# An antibody Fv against a DUF218 protein

Our target was a DUF218 domain-containing protein from an unclassified member of the Bacteroidota, and the sequence may represent just one domain of it. The site combined helices, strands and loops, with many charged side chains among a few hydrophobic ones.

The target sequence: MLLFFSNNFVFDEFMRSWEMKMVNINGKNYDVGVLLGGGIVTYDKAFDRYIFRKNTDRLWQTIELYKTGIIKKMLISGGPGSLSYRNYNEADLIKKYLLRIGIDSADIIVDNKSDNTYQNAFYCAKIIKEVFPNGKYLLITSSYHMRRSNACFAKQGIVADLYPVDKYAGDVRNMNLEHIIVPNIITFSNWSLLFHEWIGYVVYLFSGYL

The starting heavy and light variable domains: VH: EVQLQESGPSLVKPSQTLSLTCSVTGDSVDLGLWSWIRKFPGNKLEYMGYINQNGDIFYHPSLKSRISITRDTSKNQYYLQLNSVTTEDTATYYCARGYLFYWGQGTSVTVSS VL: DIVLTQSPATLSVTPGDSVSLSCRASQSINNYLHWYQQKSHESPRLLIKYANQLDSGIPSRFSGSGSGTDFTLSINSVETEDFGMYFCQQNKKDLKTFGGGTKLEIK

The two are predicted to dock like this:
Amino acid sequence: MLLFFSNNFVFDEFMRSWEMKMVNINGKNYDVGVLLGGGIVTYDKAFDRYIFRKNTDRLWQTIELYKTGIIKKMLISGGPGSLSYRNYNEADLIKKYLLRIGIDSADIIVDNKSDNTYQNAFYCAKIIKEVFPNGKYLLITSSYHMRRSNACFAKQGIVADLYPVDKYAGDVRNMNLEHIIVPNIITFSNWSLLFHEWIGYVVYLFSGYL
Amino acid sequence: EVQLQESGPSLVKPSQTLSLTCSVTGDSVDLGLWSWIRKFPGNKLEYMGYINQNGDIFYHPSLKSRISITRDTSKNQYYLQLNSVTTEDTATYYCARGYLFYWGQGTSVTVSS
Amino acid sequence: DIVLTQSPATLSVTPGDSVSLSCRASQSINNYLHWYQQKSHESPRLLIKYANQLDSGIPSRFSGSGSGTDFTLSINSVETEDFGMYFCQQNKKDLKTFGGGTKLEIK
């Protein structure tokens, strides 16, 4: 049990089968990039500053897509989730950061009502149908989360191209002997992410969210 | 079907406060973007401001010192308050829903002694 | 402030004529230009969104074109119900602005 769940190669095979492939975005433009929150940023009240967390790749990839003209606007979806604290919302905090680095407020749309992935899809779909009818949409979230997220959005009638980021396993196997054999404590944490997504997908399926 | 209905006084005296209510059916005021727009005599339209789903507020710079837009989600209404009105504030006031405006019926307000 | 200049101020036409209304922006607004119709004693109604997309339920005789700073609303074969005011509106910025309007009236 410990050797199985501490093995990077074993984990990578299970995560690789779960991660979704990126859509080819060469030559495409999107009316909106939908950034799904969750573990991106928190606020340090004592030092009056932002703390960027493990899923920050979601944010940085979204900023790059915007700055290179691939997405015209950003829809930041989040809400009081397990990582929200003290009367602030992660999506609002991301908006404040984007304004601070010079992004035009007219290009930032926020959903600060969502507490879970189903609500992310529900509230984002209302905004997308109103603001970007007949538009092209890009869904941006971590690879491990993309399968459940896309299923929720499809349930709400939103068909988007997928831009999975924050990859754990990726498409290329690491055949280094140390990677294959040597136990790693970080791998246990990575299994926690995968189990959460598997359980969440099953729970969402039975709840009718998918 | 979303419907917006403006209500409030049709006559307001100079220096008083104009208060208007937009009653919304078919959608929730805590979702989306909710605006006030006015049309002056002579068919000039002026965007006054919005309140959005986040509670973010935007006001026209020339009105910023005397305008207030608020909402009450329990009544599914949002409000316009315009302080210290003058005869130049005589207009038809509309509430509007969304980033692409879907307008209410409008209410005519005259500011006169 | 983004100023929208509409021309002409008034168009007098006979039903069946084809017309074009112009809207010019003081700076580039990409395709964030929308057209509204307001008939007498009615509220404005959205016709064209994002310069060239017909809103649901709008007759196909209406069409829009343009990008950047110059935009056109075209009505092919004007009908009697089309007379009224036409406004362009931009939402590129938080401060939305409107054109001065074009009145379409019967000759």

All the structures and binding effects here were computed, and none was measured. Antibody residues are marked heavy or light and numbered sequentially along each chain; unmarked residues belong to the target. Each mutant was made from the running best and compared with it.

## Heavy CDR-H2 and CDR-H1

We began with heavy N54T. The asparagine lay against V110 and N112, and its backbone made a hydrogen bond to N112. The predicted consequence for complex formation was a gain, and this mutant became the running best.

Threonine kept the packing but lost the hydrogen bond, and heavy D30 lost its contact with K113. A branched side chain with a methyl group may suit the neighbouring valine, although the contacts alone did not explain the gain.

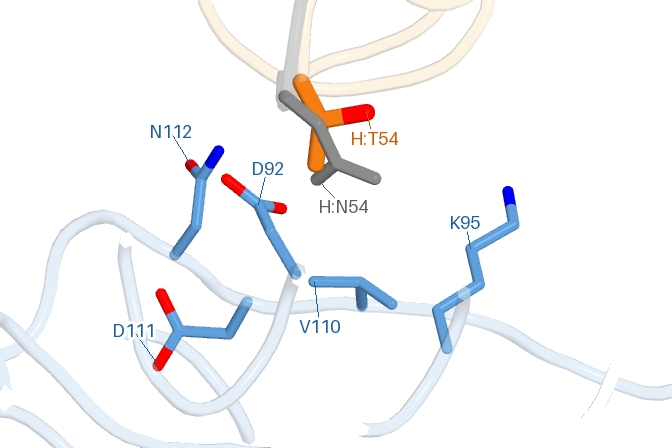
Heavy N54T near K95, V110 and N112, with the old side chain gray, the new one orange and target residues blue. These views use one predicted model apiece and draw its polar contacts as dashes; only those that persist from model to model count as bonds in the text.

Next came heavy L31Q, at a leucine that rested on K113 and Y123. Scoring this mutation suggested much poorer binding, so leucine stayed. The mutant could not be placed on the target with confidence, leaving no new contacts to read. An aromatic ring and the hydrocarbon stem of a lysine offer a greasy surface, which probably suited leucine better than a polar amide.

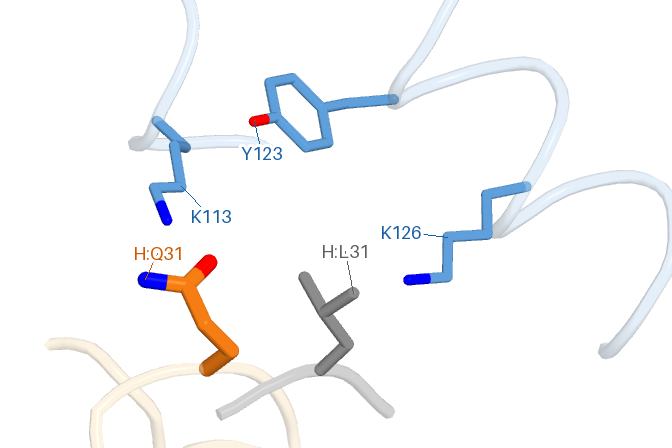
Heavy L31Q with K113, Y123 and K126.

## The light chain's CDR-L2 and CDR-L3

Light Q53E changed a glutamine that only grazed P133 and N134. Following the mutation, the complex was predicted to be far less stable, and the running best stood. No reliable arrangement emerged. Glutamate has nearly the same shape as glutamine, so the likely trouble was its negative charge or the loss of a hydrogen-bond donor.

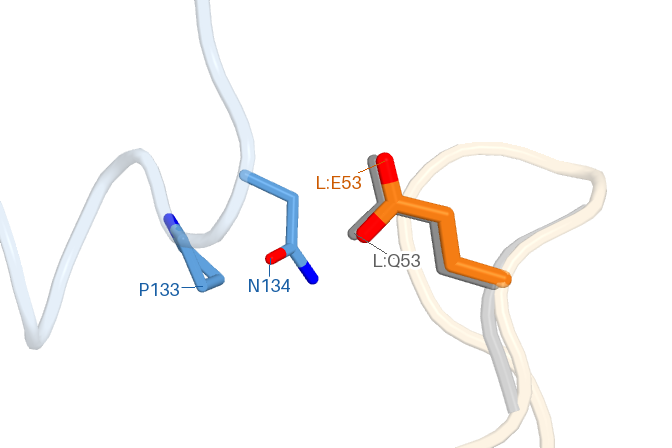
Light Q53E beside P133 and N134, overlaid on the earlier design's pose.

Light D94Y replaced an aspartate with mixed surroundings: it hydrogen-bonded to S105 and touched A106, but sat near the like charge of D104. The computed effect on complex formation was a large loss, and we kept the aspartate. The mutant's position on the target was uncertain. Any relief from repulsion was perhaps outweighed by losing the bond to S105 or by having to fit a bulky ring.

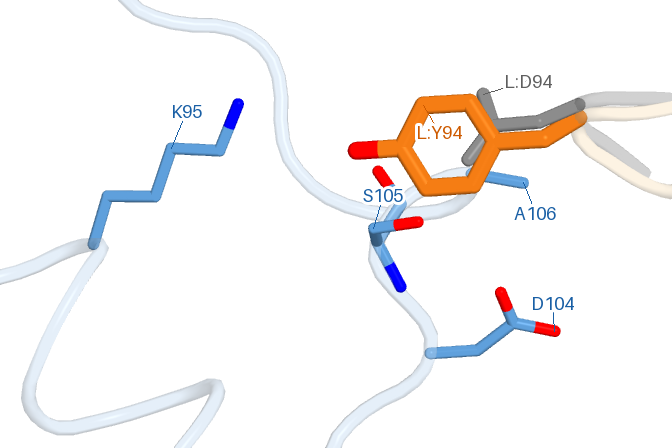
Light D94Y near D104, S105 and A106, shown in the earlier design's pose.

Then came light Y50K. This tyrosine hydrogen-bonded to the backbone of V131 and lay against both V131 and P133. Scoring suggested much weaker binding, and the mutation was dropped. There was no dependable model of the complex. Lysine can donate a hydrogen bond, but a flexible, charged chain was probably a poor substitute for a flat ring against valine and proline.

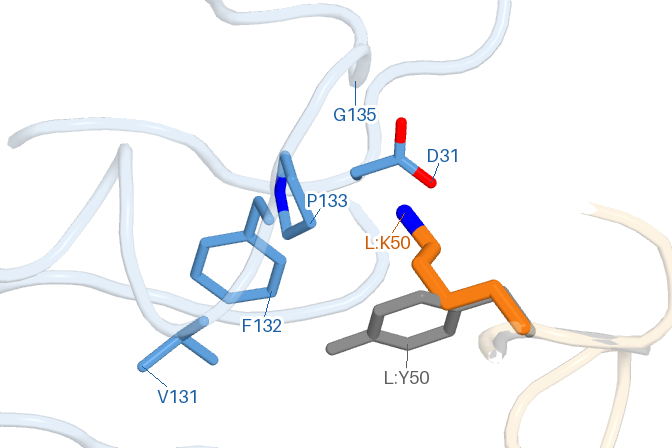
Light Y50K by V131, F132 and P133, superimposed on the earlier design's pose.

Light Y50N put a small, neutral amide in place of the same tyrosine. With it, the modelled complex was far less stable, so the running best was unchanged. Again the docking was uncertain. Unwanted charge could not be the explanation this time, which pointed toward the missing ring and its reach to the V131 backbone.

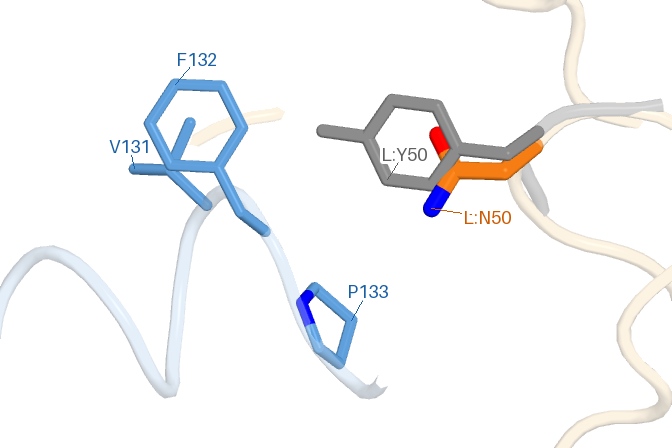
Light Y50N with V131, F132 and P133, placed in the earlier design's pose.

## Heavy CDR-H3 and CDR-H1

Heavy L100D altered a leucine that made only glancing contact with E130 and P133. The predicted result for complex formation was a large loss, and leucine was retained. No convincing binding geometry was found. Aspartate would bring a negative charge close to E130 while offering little surface to the proline, and either could have hurt.

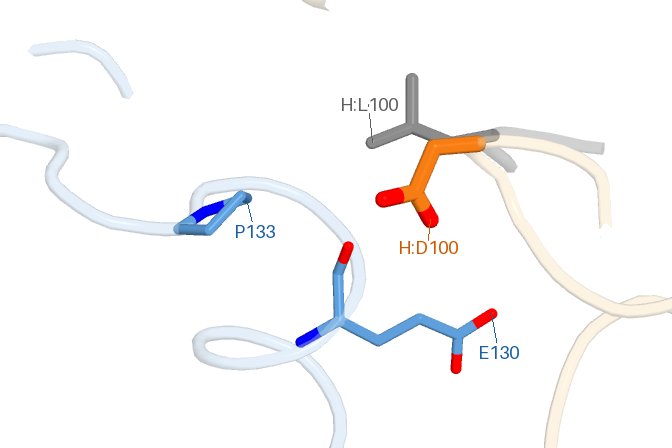
Heavy L100D near E130 and P133, overlaid on the earlier design's pose.

Heavy G32E added a side chain where glycine had no consistent contact with the target. Its score pointed to much poorer binding, and it was set aside. The mutant had no well-defined placement, and there was no lost contact to blame. Repulsion from E130 was one possibility; another was that the loop needed glycine's small size or backbone freedom.

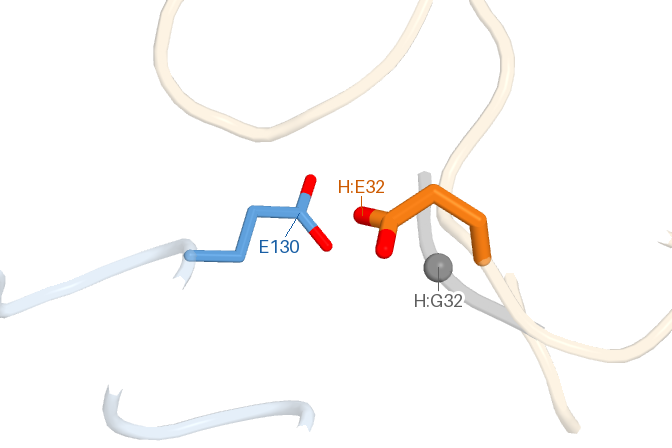
Heavy G32E and E130, shown in the earlier design's pose.

## Charged pairs in CDR-L3 and CDR-H2

Light K93F exchanged a lysine, salt-bridged to D104, for an aromatic ring. After this mutation, the complex was expected to be far less stable, so lysine remained. The prediction settled on no trustworthy pose. Phenylalanine has neither a charge nor a side-chain donor, and would presumably leave D104 without its partner.

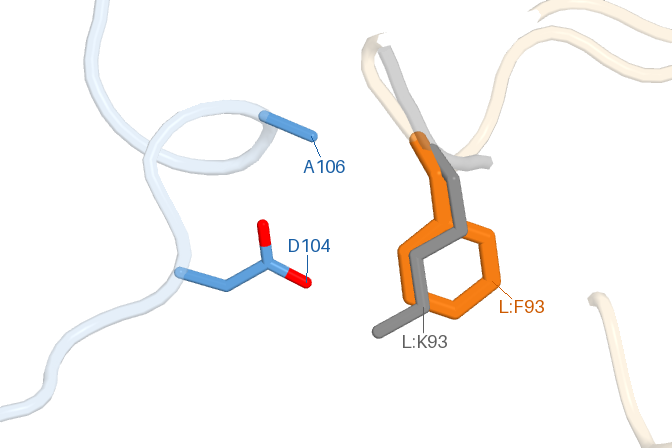
Light K93F near D104 and A106, superimposed on the earlier design's pose.

Light K93N replaced that same bridging lysine with a polar residue. The computed consequence for complex formation was a large loss, and the running best held. This mutant also lacked a reliable placement. Asparagine can donate hydrogen bonds but is short and neutral, so the two replacements together suggested a need for positive charge with enough reach.

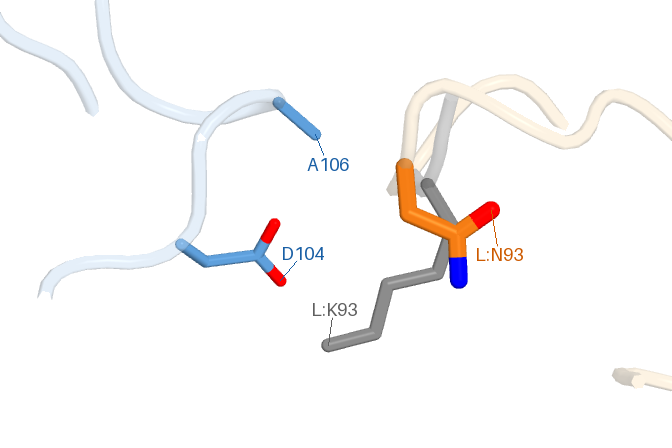
Light K93N with D104 and A106, placed in the earlier design's pose.

Heavy D56G removed the aspartate side chain that formed a salt bridge with K95. Scoring indicated much weaker binding, and the mutation was discarded. Where the mutant would sit was unclear. Glycine could not maintain the charge pair and may also have loosened the loop, two effects that this mutant could not separate.

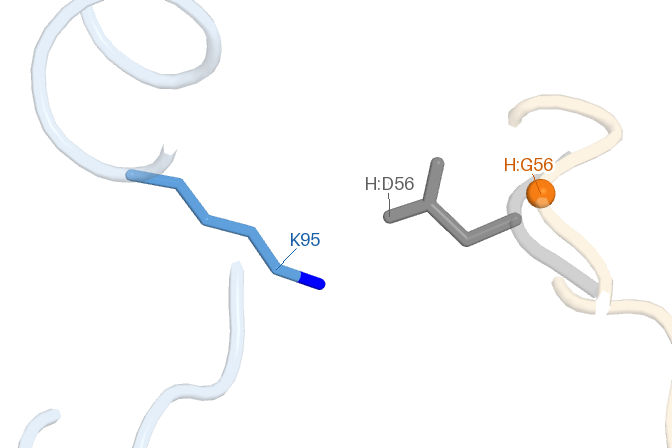
Heavy D56G and K95, overlaid on the earlier design's pose.

## The tyrosines around V131

Light Y50E returned to the tyrosine that covered V131 and P133 and bonded to the V131 backbone. Following this change, the predicted complex was far less stable, and tyrosine stayed. No credible pose resulted. Positive, neutral and negative polar replacements had now fared alike, so the likeliest common cause was the loss of the ring and its well-placed hydroxyl.

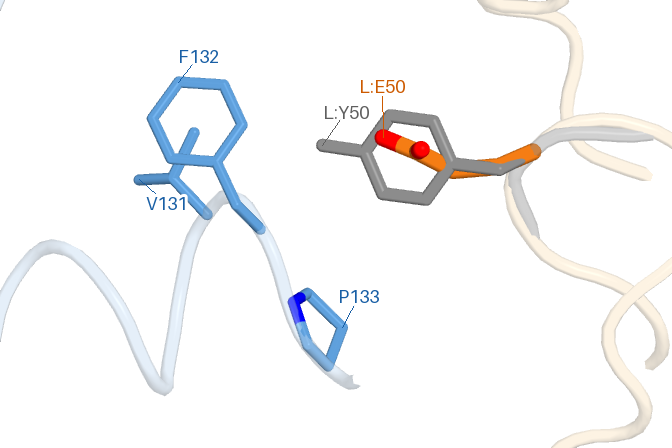
Light Y50E beside V131, F132 and P133, shown in the earlier design's pose.

Heavy Y99R changed another tyrosine, which leaned on V131 and used its own backbone to hydrogen-bond to E130. The modelled effect on complex formation was a large loss, so we did not carry it forward. The binding arrangement was in doubt. Although arginine might in principle pair with E130, aromatic packing against V131 seemed to matter more here.

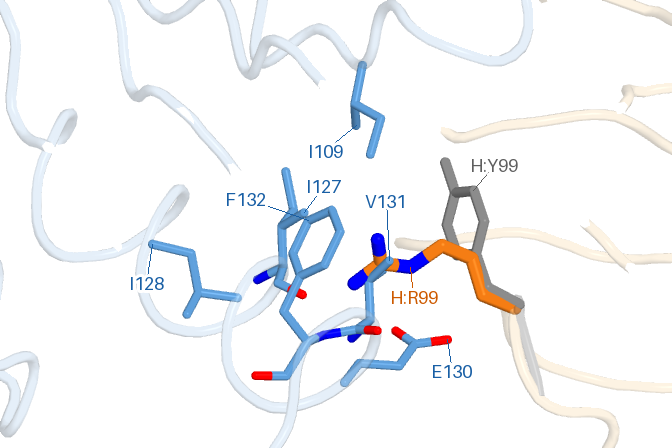
Heavy Y99R among I127, E130 and V131, superimposed on the earlier design's pose.

## The loops facing K72, E130 and S105

Light N30S shortened an asparagine in CDR-L1 that had no persistent contact with the target. Scoring suggested better binding, and this mutant, which also carried heavy N54T, became the running best. The serine just brushed K72. So faint a contact hardly explained the gain, though a smaller side chain may have let the loop settle more comfortably.

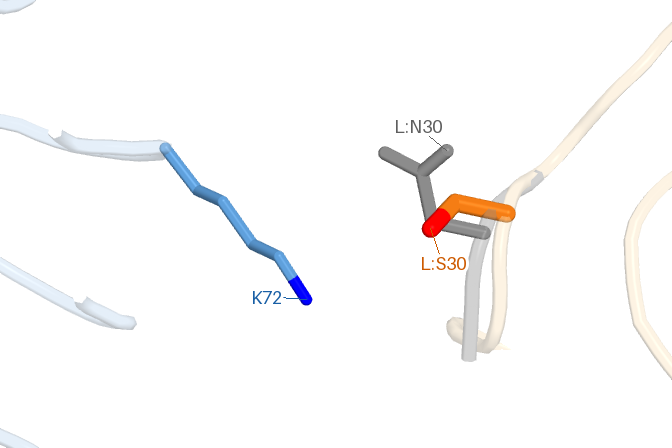
Light N30S near K72.

Heavy L100Y put an aromatic ring in place of the leucine that skimmed E130 and P133. Following the mutation, the complex was predicted to be more stable, and we carried it forward as the running best.

Tyrosine packed against both residues and hydrogen-bonded to the backbone of E130, while heavy L31 gave up a contact with K126. Recall that aspartate here had been strongly disfavored. Both results fitted a position that rewarded a large, neutral side chain able to reach across to the proline and the backbone.

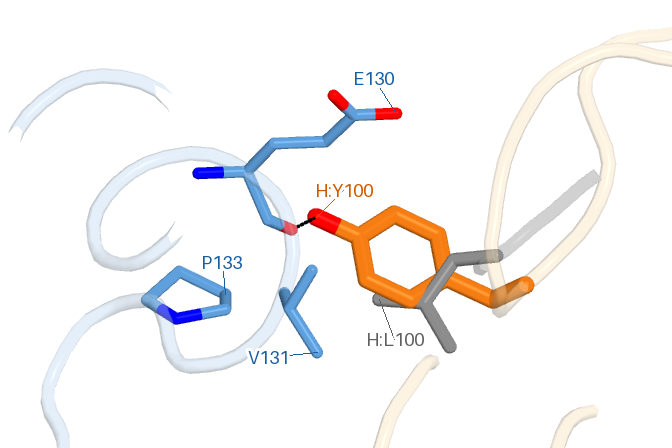
Heavy L100Y with E130, V131 and P133.

Light D94Y was then tried on this updated background, where the aspartate still bonded to S105, touched A106 and lay near D104. The predicted consequence for complex formation was once more a large loss, and the running best stood. As before, no pose could be trusted. The gains elsewhere had apparently not made up for the lost aspartate or the added bulk.

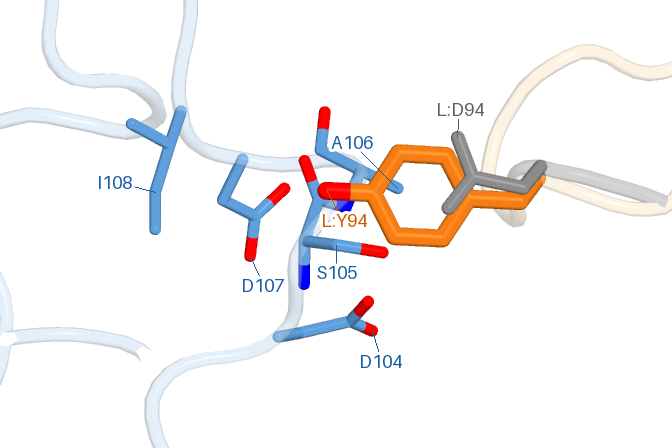
Light D94Y near D104, S105 and A106, placed in the earlier design's pose.

## The whole interface

The best design overall carried heavy N54T, light N30S and heavy L100Y. Its predicted binding was far better than that of the starting antibody, and its interface was modelled with confidence.

The final sequences: VH: EVQLQESGPSLVKPSQTLSLTCSVTGDSVDLGLWSWIRKFPGNKLEYMGYINQTGDIFYHPSLKSRISITRDTSKNQYYLQLNSVTTEDTATYYCARGYYFYWGQGTSVTVSS VL: DIVLTQSPATLSVTPGDSVSLSCRASQSISNYLHWYQQKSHESPRLLIKYANQLDSGIPSRFSGSGSGTDFTLSINSVETEDFGMYFCQQNKKDLKTFGGGTKLEIK

Some unmutated residues had shifted too. Heavy D30 now formed a salt bridge with K113, heavy R97 formed one with E130, and light Q53 hydrogen-bonded to N134. The starting links from heavy D27 to K126 and from heavy Y99 to E130 were gone. None of these shifts could be assigned to a single mutation.

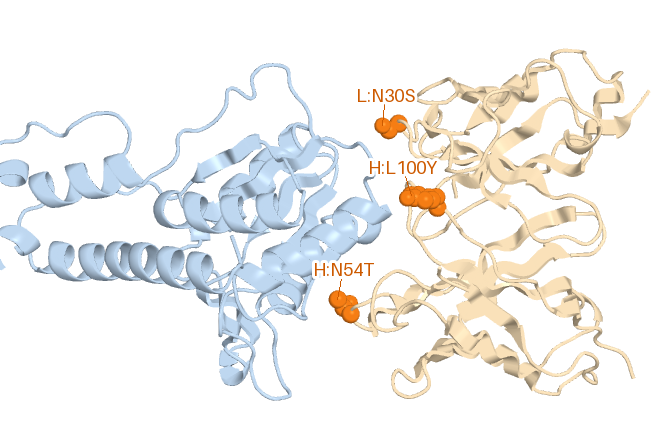
The final complex, with the target pale blue, the antibody pale orange and the side chains that differ from the start as orange spheres.

So what did this target want? Above all, the predictions favored aromatic cover for the stretch from E130 to P133: tyrosines at light 50, heavy 99 and heavy 100, with light 50 and heavy 100 also bonding to the target's backbone. They favored complementary charges as well, with lysine at light 93 facing D104 and aspartate at heavy 56 facing K95.

Elsewhere, they preferred hydrophobic leucine at heavy 31 against K113 and Y123, threonine at heavy 54 beside V110, small serine at light 30, and aspartate at light 94 to bond with S105. They argued against trading the tyrosines for charged or small polar residues, breaking either tested salt bridge, or putting a bulky ring at light 94. They also disfavored new acidic side chains at heavy 32, heavy 100 and light 53, even though the original residues there had made little or no contact.